Mutating a minibinder against an ECF sigma factor

The target is an RNA polymerase sigma-70 factor (ECF subfamily) from Cytophagales.

Target sequence: MGANRFKEDERQWLEDLVRGETASFTALYYRYGPRLHAHLLRMVKSEEEAREILQEVFLKIWEHRDRIDPDRPFGAYLYRIAENRVYDYFRKIAREKRMADHFLSNSVPFHTDPESDLQYRDSIQHLERAIQQLPPVRQKVYLLCKMEGKSYEEIAALLGISTATINDHIVKANRFIKGYLARYSDIVLSWLVYFWL

Starting binder sequence: MRRSRRDRLDRFDGGELLDMTHRELRLFFRRNGISPYSFLLFSIYRDIIEEAFPGASREEKARFLRRLLEEIFREEGR

Predicted structure:
């Protein structure tokens, strides 16, 4: 009875998931999520990457919920999806490692690849756009501090605001610009390959 | 006019680039005629490497920064 109730509950959740019930999706996540996360963490050895793959797996389950067969082993299906994501992750890293090794050789200039030149120029344009999106006072504070090297006290005297306000502007500007570049710059993707090689 | 990469790069390995303060880095780029935006880009990517990729070795970070510096000097020398 207990083993059959366990399977009956999961079958019911899968039937409800096929019909689009979010509560059943949540129940499946709580049943399988912790174990799958531990499995992923053993394979990729990165907490952040394990979490990202876990999220991708469950997003795929939700997006394709209408094709799930409640009578087939859901755990095995879930783990197969997850392991395929891990394999694709390592295959991508291995390909990018071979490319990064080419650029790390003592004798080869970085910029012999025309695509490298485009990535750098694109990154400069993204930086300019990010700075232009800052509120006017924050932009001025950021440029005075980071480009001109003025102290908070010098900026305070120039703009008539406190050094605490200047620090708040710098913290928020740094966060915004870093997030902007991380999202829109191909150089950040090259660094991911470089770090995991 | 061609700028000498050897004169600008021989003084620094990537480890020195990791250890330079923001002020030292700004003055280094200014002395070499590098645009303020290229300096900011380099400085921000150094911060991203330090903050977002703690698992990378110091040697790996240094090699990438040296590569980025070489690209900046190439672009500014043309």
């Amino acid at each position: 009875m207990g083993a059959n109730r366990f399977k009956e509950d999961e079958r019911q959740w899968l039937e409800d998931l096929v019909r689009g019930e979010t509560a059943s999706f949540t129940a499946l996540y709580y049943r399988y999520g912790p174990r799958l996360h531990a499995h992923l963490l053993r394979m990729v050895k990165s907490e952040e990457e394990a979490r990202e793959i876990l999220q991708e797996v469950f997003l795929k389950i939700w997006e394709h919920r209408d094709r799930i067969d409640p009578d087939r082993p859901f755990g095995a299906y879930l783990y197969r999806i997850a392991e395929n994501r891990v394999y694709d992750y390592f295959r991508k890293i291995a390909r990018e490692k071979r490319m990064a090794d080419h650029f790390l050789s003592n004798s080869v200039p970085f910029h012999t690849d025309p695509e490298s030149d485009l990535q750098y120029r694109d990154s400069i344009q993204h930086l300019e756009r990010a700075i232009q999106q800052l509120p006017p006072v924050r932009q001025k504070v950021y440029l005075l501090c980071k480009m001109e090297g003025k102290s908070y006290e010098e900026i305070a005297a120039l703009l008539g605001i406190s050094t605490a306000t200047i620090n708040d502007h710098i913290v928020k500007a740094n966060r915004f610009i870093k997030g902007y570049l991380a999202r829109y710059s191909d150089i950040v993707l090259s660094w991911l390959v470089y770090f995991w090689l | 006019m061609r700028r000498s990469r050897r004169d600008r790069l021989d003084r620094f390995d990537g480890g020195e680039l990791l250890d330079m303060t923001h002020r030292e880095l700004r003055l280094f780029f200014r002395r070499n005629g590098i645009s303020p935006y290229s300096f900011l880009l380099f400085s921000i990517y150094r911060d991203i490497i330090e903050e977002a990729f703690p698992g990378a070795s110091r040697e790996e970070k240094a090699r990438f920064l040296r590569r980025l510096l070489e690209e900046i000097f190439r672009e500014e020398g043309r």

All structures and binding outcomes described here are computed predictions, not measurements.

The first variant is A52M, in helix 4 of the binder, where Ala52 has no stable contact with the target. It comes out level in the prediction with the starting design, which remains the parent, the best design so far and the basis for each new variant. Met52 only grazes target Glu83. The binder shifts, bringing its Glu60 against target Trp196 and its Phe64 against target Phe195, but these added contacts bring no net benefit.

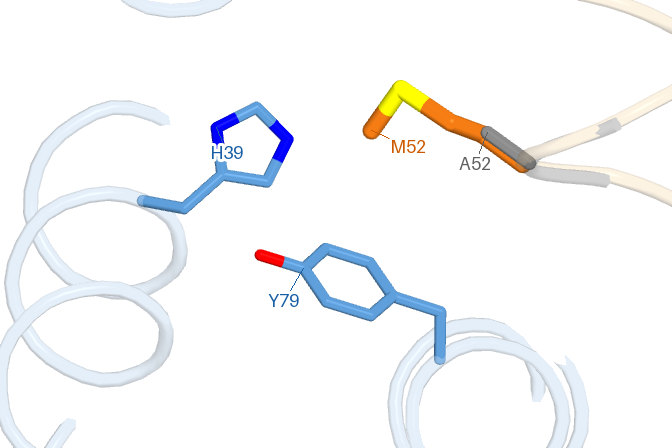
A52M with target His39 and Tyr79, the old binder overlaid on the new pose; in close-ups the old side chain is gray, the new one orange and target residues blue. Throughout, dashed lines are the polar contacts of just the one model drawn; the text counts only contacts that most of the models share.

L40F changes a helix 4 leucine that rests against target Lys146 and Met147. The result is a large predicted loss, and Leu40 stays. The variant cannot be placed on the target with confidence, so there are no new contacts to interpret. One possibility is that the rigid, larger ring does not fit the space leucine occupies.

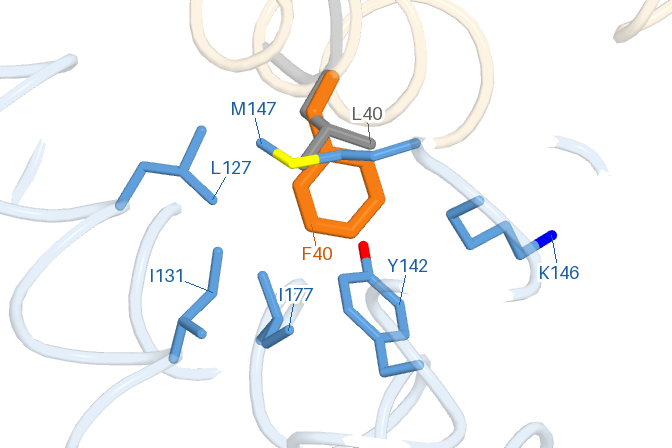
L40F overlaid on the parent's pose, with target Leu127, Ile131, Tyr142, Lys146, Met147 and Ile177.

In helix 5, E71I replaces a glutamate that lies against target Tyr120 and close to the negative charge of target Asp117. This variant comes out far ahead in the prediction and becomes the parent. Ile71 keeps the Tyr120 contact, and the pose shifts so that binder Phe12 meets target Arg98 and His102, while binder Leu17 meets target Met99. The mutation probably relieves repulsion between two acids while offering the aromatic ring a nonpolar neighbour. The distant new contacts may also contribute.

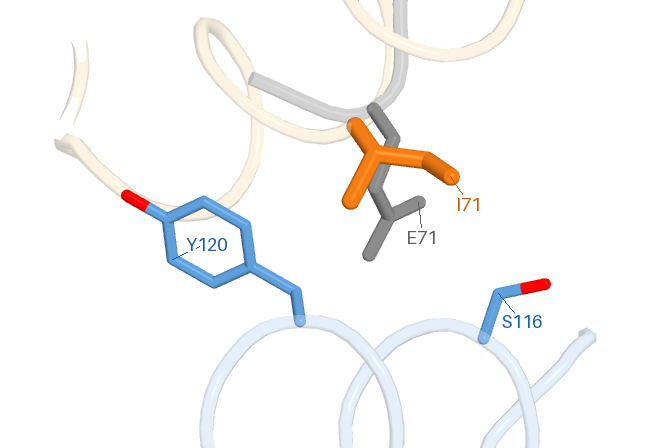
E71I with target Ser116 and Tyr120, the old binder overlaid on the new pose.

F12Y adds a hydroxyl to a binder loop residue that touches target Arg98, Met99 and His102. The prediction puts it behind the parent, so it is dropped. Tyr12 finds no lasting contact, and as the binder moves, its Leu17, Met20 and Arg23 part from target Met99, Glu96 and Glu52, respectively. A polar ring tip may be hard to accommodate here, since burying a hydroxyl without a hydrogen-bond partner is costly.

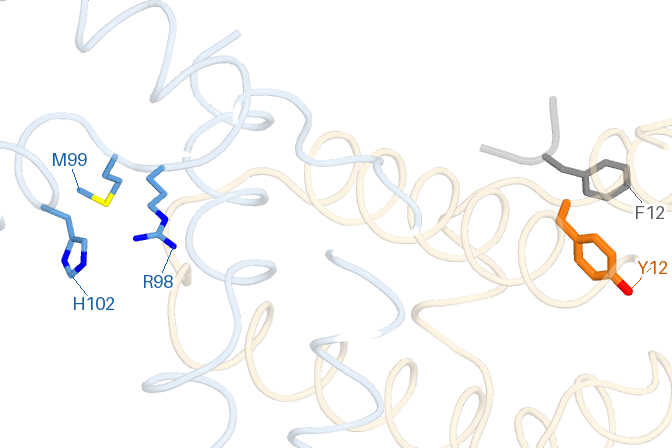
F12Y with target Arg98, Met99 and His102.

Ser38, in binder helix 4, forms a hydrogen bond with target Tyr120, and S38A removes its hydroxyl. Predicted binding is essentially unchanged, and the parent stands. Ala38 just brushes target Tyr120 and Ile124, while binder Glu76 picks up a hydrogen bond to that tyrosine. The new bond may compensate for the old, or the old one may have contributed little.

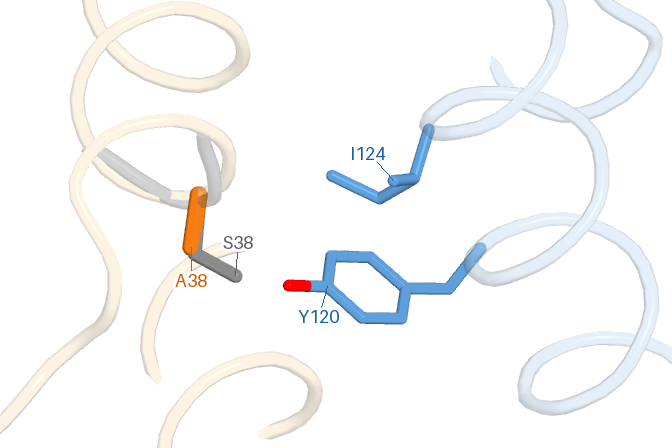
S38A with target Tyr120 and Ile124.

R67Q takes the charge off a helix 5 residue that only skims target Asp113 and Ser116. The variant ties with the parent in the prediction and is not kept. Gln67 lies against target Trp191 and Phe195. Elsewhere, binder Arg23 gains a salt bridge to target Glu48, and binder Phe12 leaves target His102, changes that may roughly cancel.

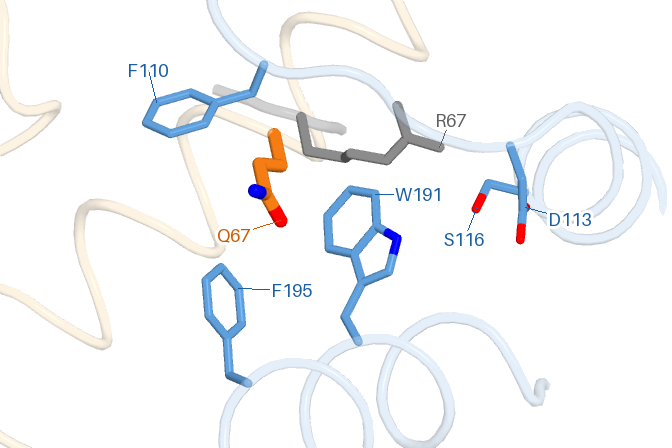
R67Q with target Phe110, Asp113, Ser116, Trp191 and Phe195.

Y45L replaces a helix 4 tyrosine that hydrogen-bonds to target Ser123 and Ser185 and sits against Ser123, Leu181, Ile187 and Val188. It brings a predicted gain, making E71I+Y45L the parent. Leu45 contacts target Ile187 and Trp191. Binder Ile48 now reaches target Leu181 and Val188, and binder Phe64 reaches target Tyr194, although binder Phe12 loses target Arg98. The smaller side chain likely lets its neighbours settle onto this mostly hydrophobic surface, outweighing the lost hydrogen bonds.

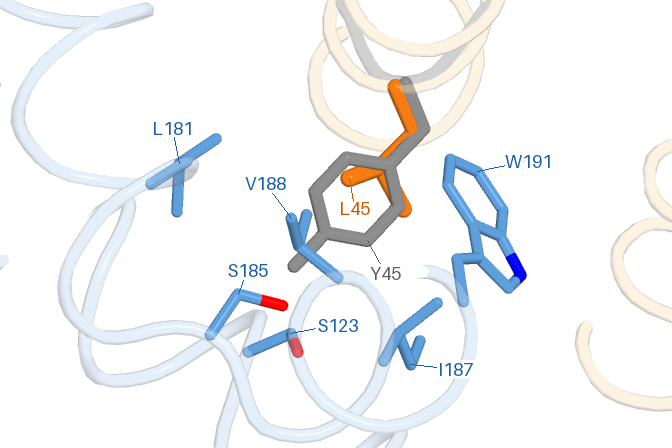
Y45L with target Ser123, Leu181, Ser185, Ile187, Val188 and Trp191.

F73I exchanges an aromatic ring for a branched side chain in helix 5, where Phe73 touches target Ala100 and Phe103. The variant comes out behind in the prediction and is set aside. Ile73 holds no steady contact. Binder Leu17 also loses target Met99, binder Arg23 loses target Glu49 and Glu52, and binder Arg78 ends up near the similarly charged target Arg121. Isoleucine is hydrophobic too, but it seems to lack the reach or flat face that suits this patch.

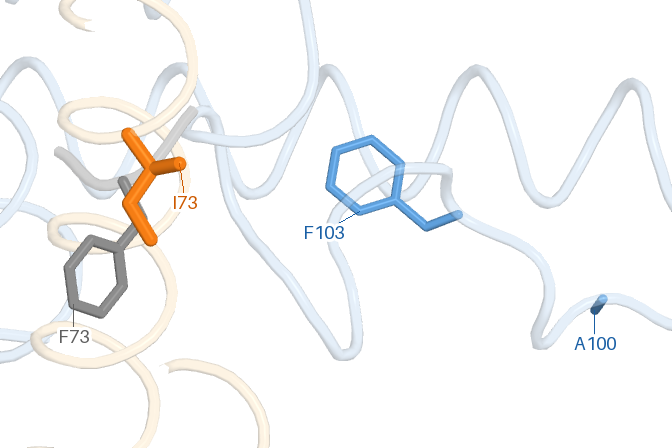
F73I with target Ala100 and Phe103.

R67Q is now made in the current parent, where binder Arg67 forms a salt bridge with target Asp113. There is no clear predicted gain or loss, so arginine stays. This time Gln67 has no stable partner, and the salt bridge from binder Glu24 to target Lys92 also disappears. These charge pairs apparently add little, as is often the case when water can solvate the separated charges.

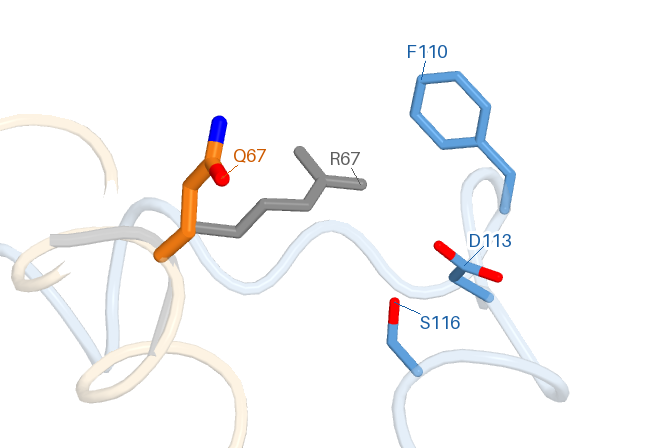
R67Q with target Phe110, Asp113 and Ser116.

R74D reverses the charge of a helix 5 residue that forms a salt bridge with target Asp117. A predicted loss follows, and the parent is retained. Asp74 does not engage the target, and the pose shifts, separating binder Glu16, Leu17 and Arg23 from target Arg95, Met99 and Glu49, respectively. The likely cause is that an attraction to Asp117 has become a repulsion, echoing what happens with an acid at binder position 71.

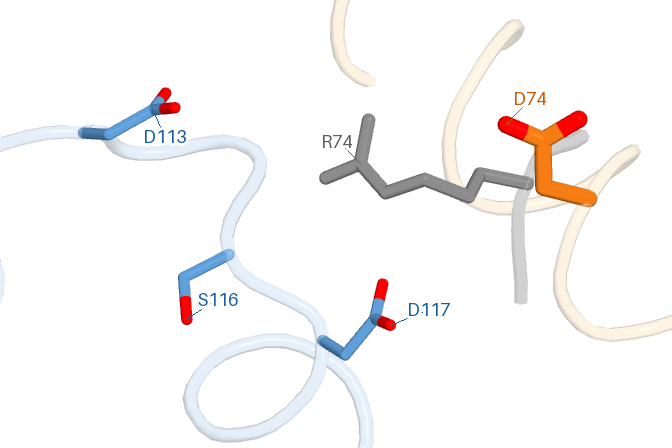
R74D with target Asp113, Ser116 and Asp117.

F12W enlarges the binder's loop phenylalanine, which in this parent touches target Met99 and Phe103. The two designs are about even in the prediction, and Phe12 is kept. Trp12 preserves both contacts, though binder Leu17 loses target Met99 and binder Leu27 loses target Glu48. Size alone therefore seems an unlikely explanation for the tyrosine result. The placement of the hydroxyl is more plausible, with the caution that the two mutations have different parents.

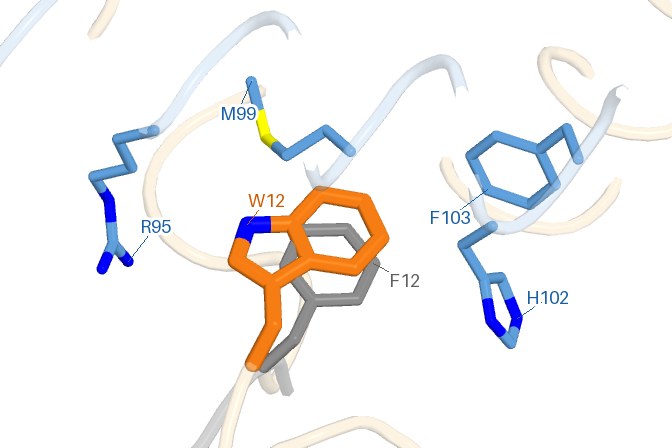
F12W with target Arg95, Met99, His102 and Phe103.

In helix 2, E16D shortens an acid that both leans on target Arg95 and forms a salt bridge with it. The prediction hardly moves, leaving the parent in place. Asp16 keeps the salt bridge without the packing, and binder Glu75 no longer rests on target Asp117. Either acid appears long enough to pair with the flexible arginine.

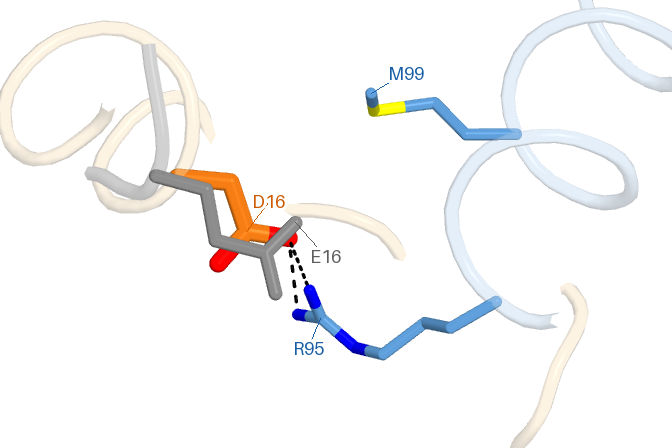
E16D with target Arg95 and Met99.

R74K puts lysine in place of the helix 5 arginine paired with target Asp117. It is predicted to bind about as well as the parent and is not carried forward. Lys74 keeps the salt bridge, lies against Asp117 and hydrogen-bonds to target Thr112, while binder Ile48 loses target Leu181 and Ala182. Together with R74D, this suggests that charge matters more here than the exact shape of the side chain.

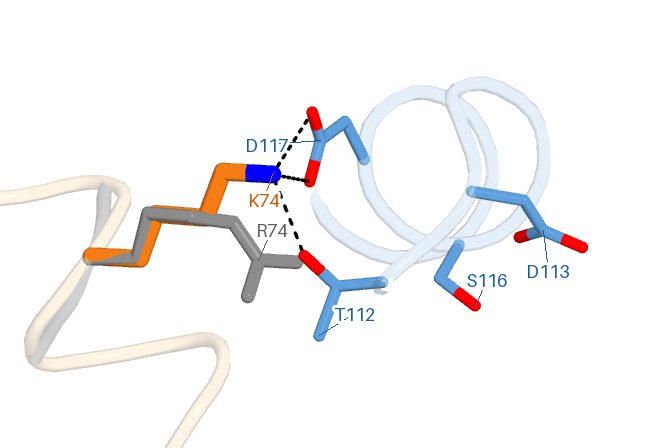
R74K with target Thr112, Asp113, Ser116 and Asp117.

F64L alters a helix 5 residue nestled against target Trp191, Tyr194 and Phe195. The predicted effect is neutral, so Phe64 remains. Leu64 touches the same aromatic residues, which suggests that this cluster accepts a sizeable hydrophobic partner with or without a ring.

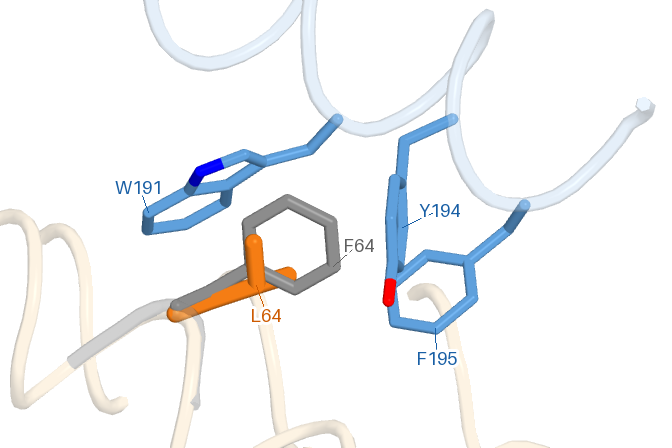
F64L with target Trp191, Tyr194 and Phe195.

E60Q turns an acid into an amide in helix 5, where Glu60 rests on target Phe195. This variant falls behind in the prediction and is discarded. Gln60 makes no persistent contact, binder Ile48 loses target Leu181 and Ala182, and binder Ile71 loses target Ser116. Looser packing may account for the loss, but the contacts do not explain why the charge should matter.

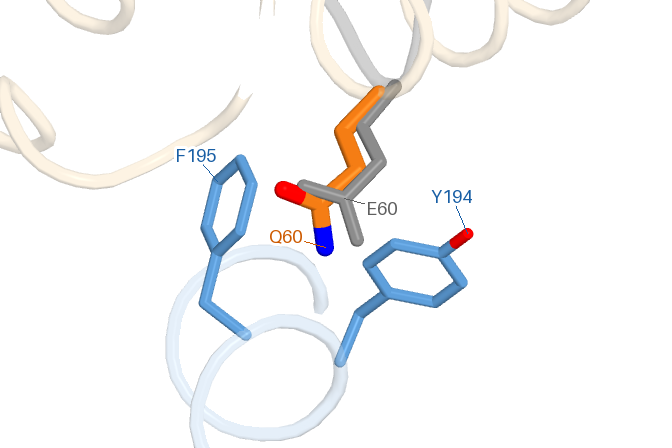
E60Q with target Tyr194 and Phe195.

E70D removes one methylene from a helix 5 glutamate lying against target Phe103 and Phe110. The outcome is a predicted loss, and Glu70 stays. Asp70 keeps neither contact, and in the shifted pose binder Glu16, Leu17 and Arg23 lose target Arg95, Met99 and Glu49, respectively. Because the charge is unchanged, glutamate's longer carbon chain probably matters for reaching the rings. Aspartate's lower tendency to form helices could also play a part.

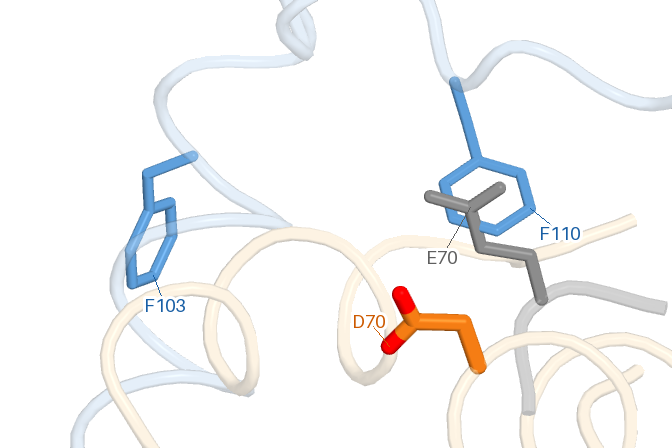
E70D with target Phe103 and Phe110.

R30S trims a helix 3 arginine that makes only glancing contact with target Met147 and Glu148. The variant is on a par with the parent in the prediction and is not adopted. Ser30 has no steady target contact, consistent with a peripheral position that contributes little.

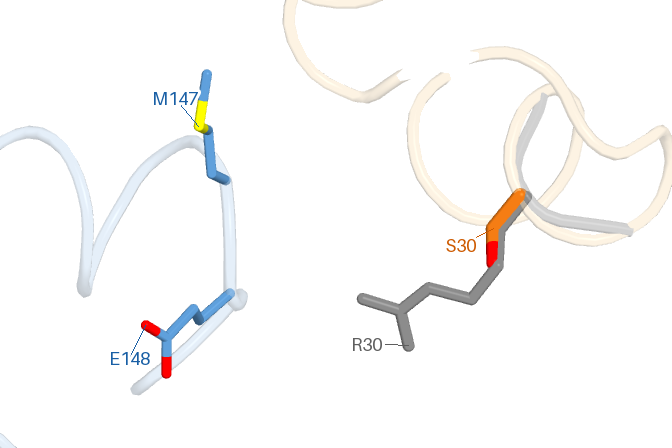
R30S with target Met147 and Glu148.

The best design overall is E71I+Y45L, which comes out far ahead of the starting binder in the prediction and has a confidently modelled interface.

Final binder sequence: MRRSRRDRLDRFDGGELLDMTHRELRLFFRRNGISPYSFLLFSILRDIIEEAFPGASREEKARFLRRLLEIIFREEGR

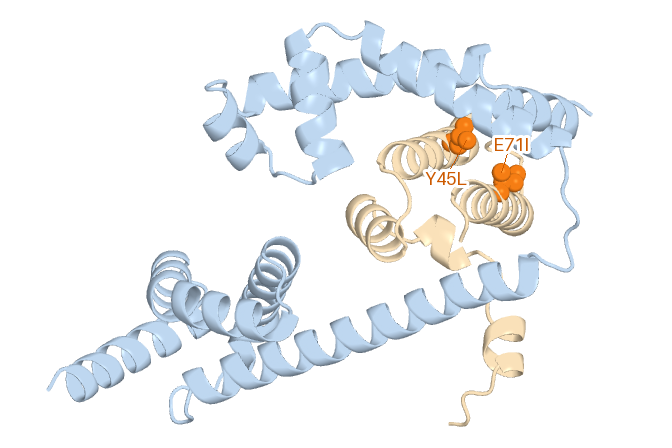
The final complex, with the target in pale blue, the binder in pale orange and the mutated side chains Leu45 and Ile71 as orange spheres.

Against this target, the predictions favor a broad hydrophobic face on binder helices 4 and 5. Binder Tyr37, Leu40 and Leu41 cover the surface around target Ile124, Leu127 and Met147, and position 40 strongly prefers leucine to phenylalanine. Binder Leu45, Ile48, Ile49, Phe53 and Phe64 cover the nonpolar stretch from target Leu181 to Phe195. There, leucine is favored over tyrosine at binder position 45 and does as well as phenylalanine at 64. Around target Met99, Phe103 and Phe110, reach and shape seem to count: the favored binder residues are phenylalanine or tryptophan at 12, glutamate at 70 and phenylalanine at 73.

Near target Asp117 and Tyr120, the predictions favor nonpolar isoleucine at binder position 71, the source of the largest gain, and a positive arginine or lysine at 74. They argue against acids at either position, and against tyrosine at 12, glutamine at 60, aspartate at 70 and isoleucine at 73. Binder positions 16, 30, 38, 52 and 67 tolerate the substitutions tried, with no predicted benefit.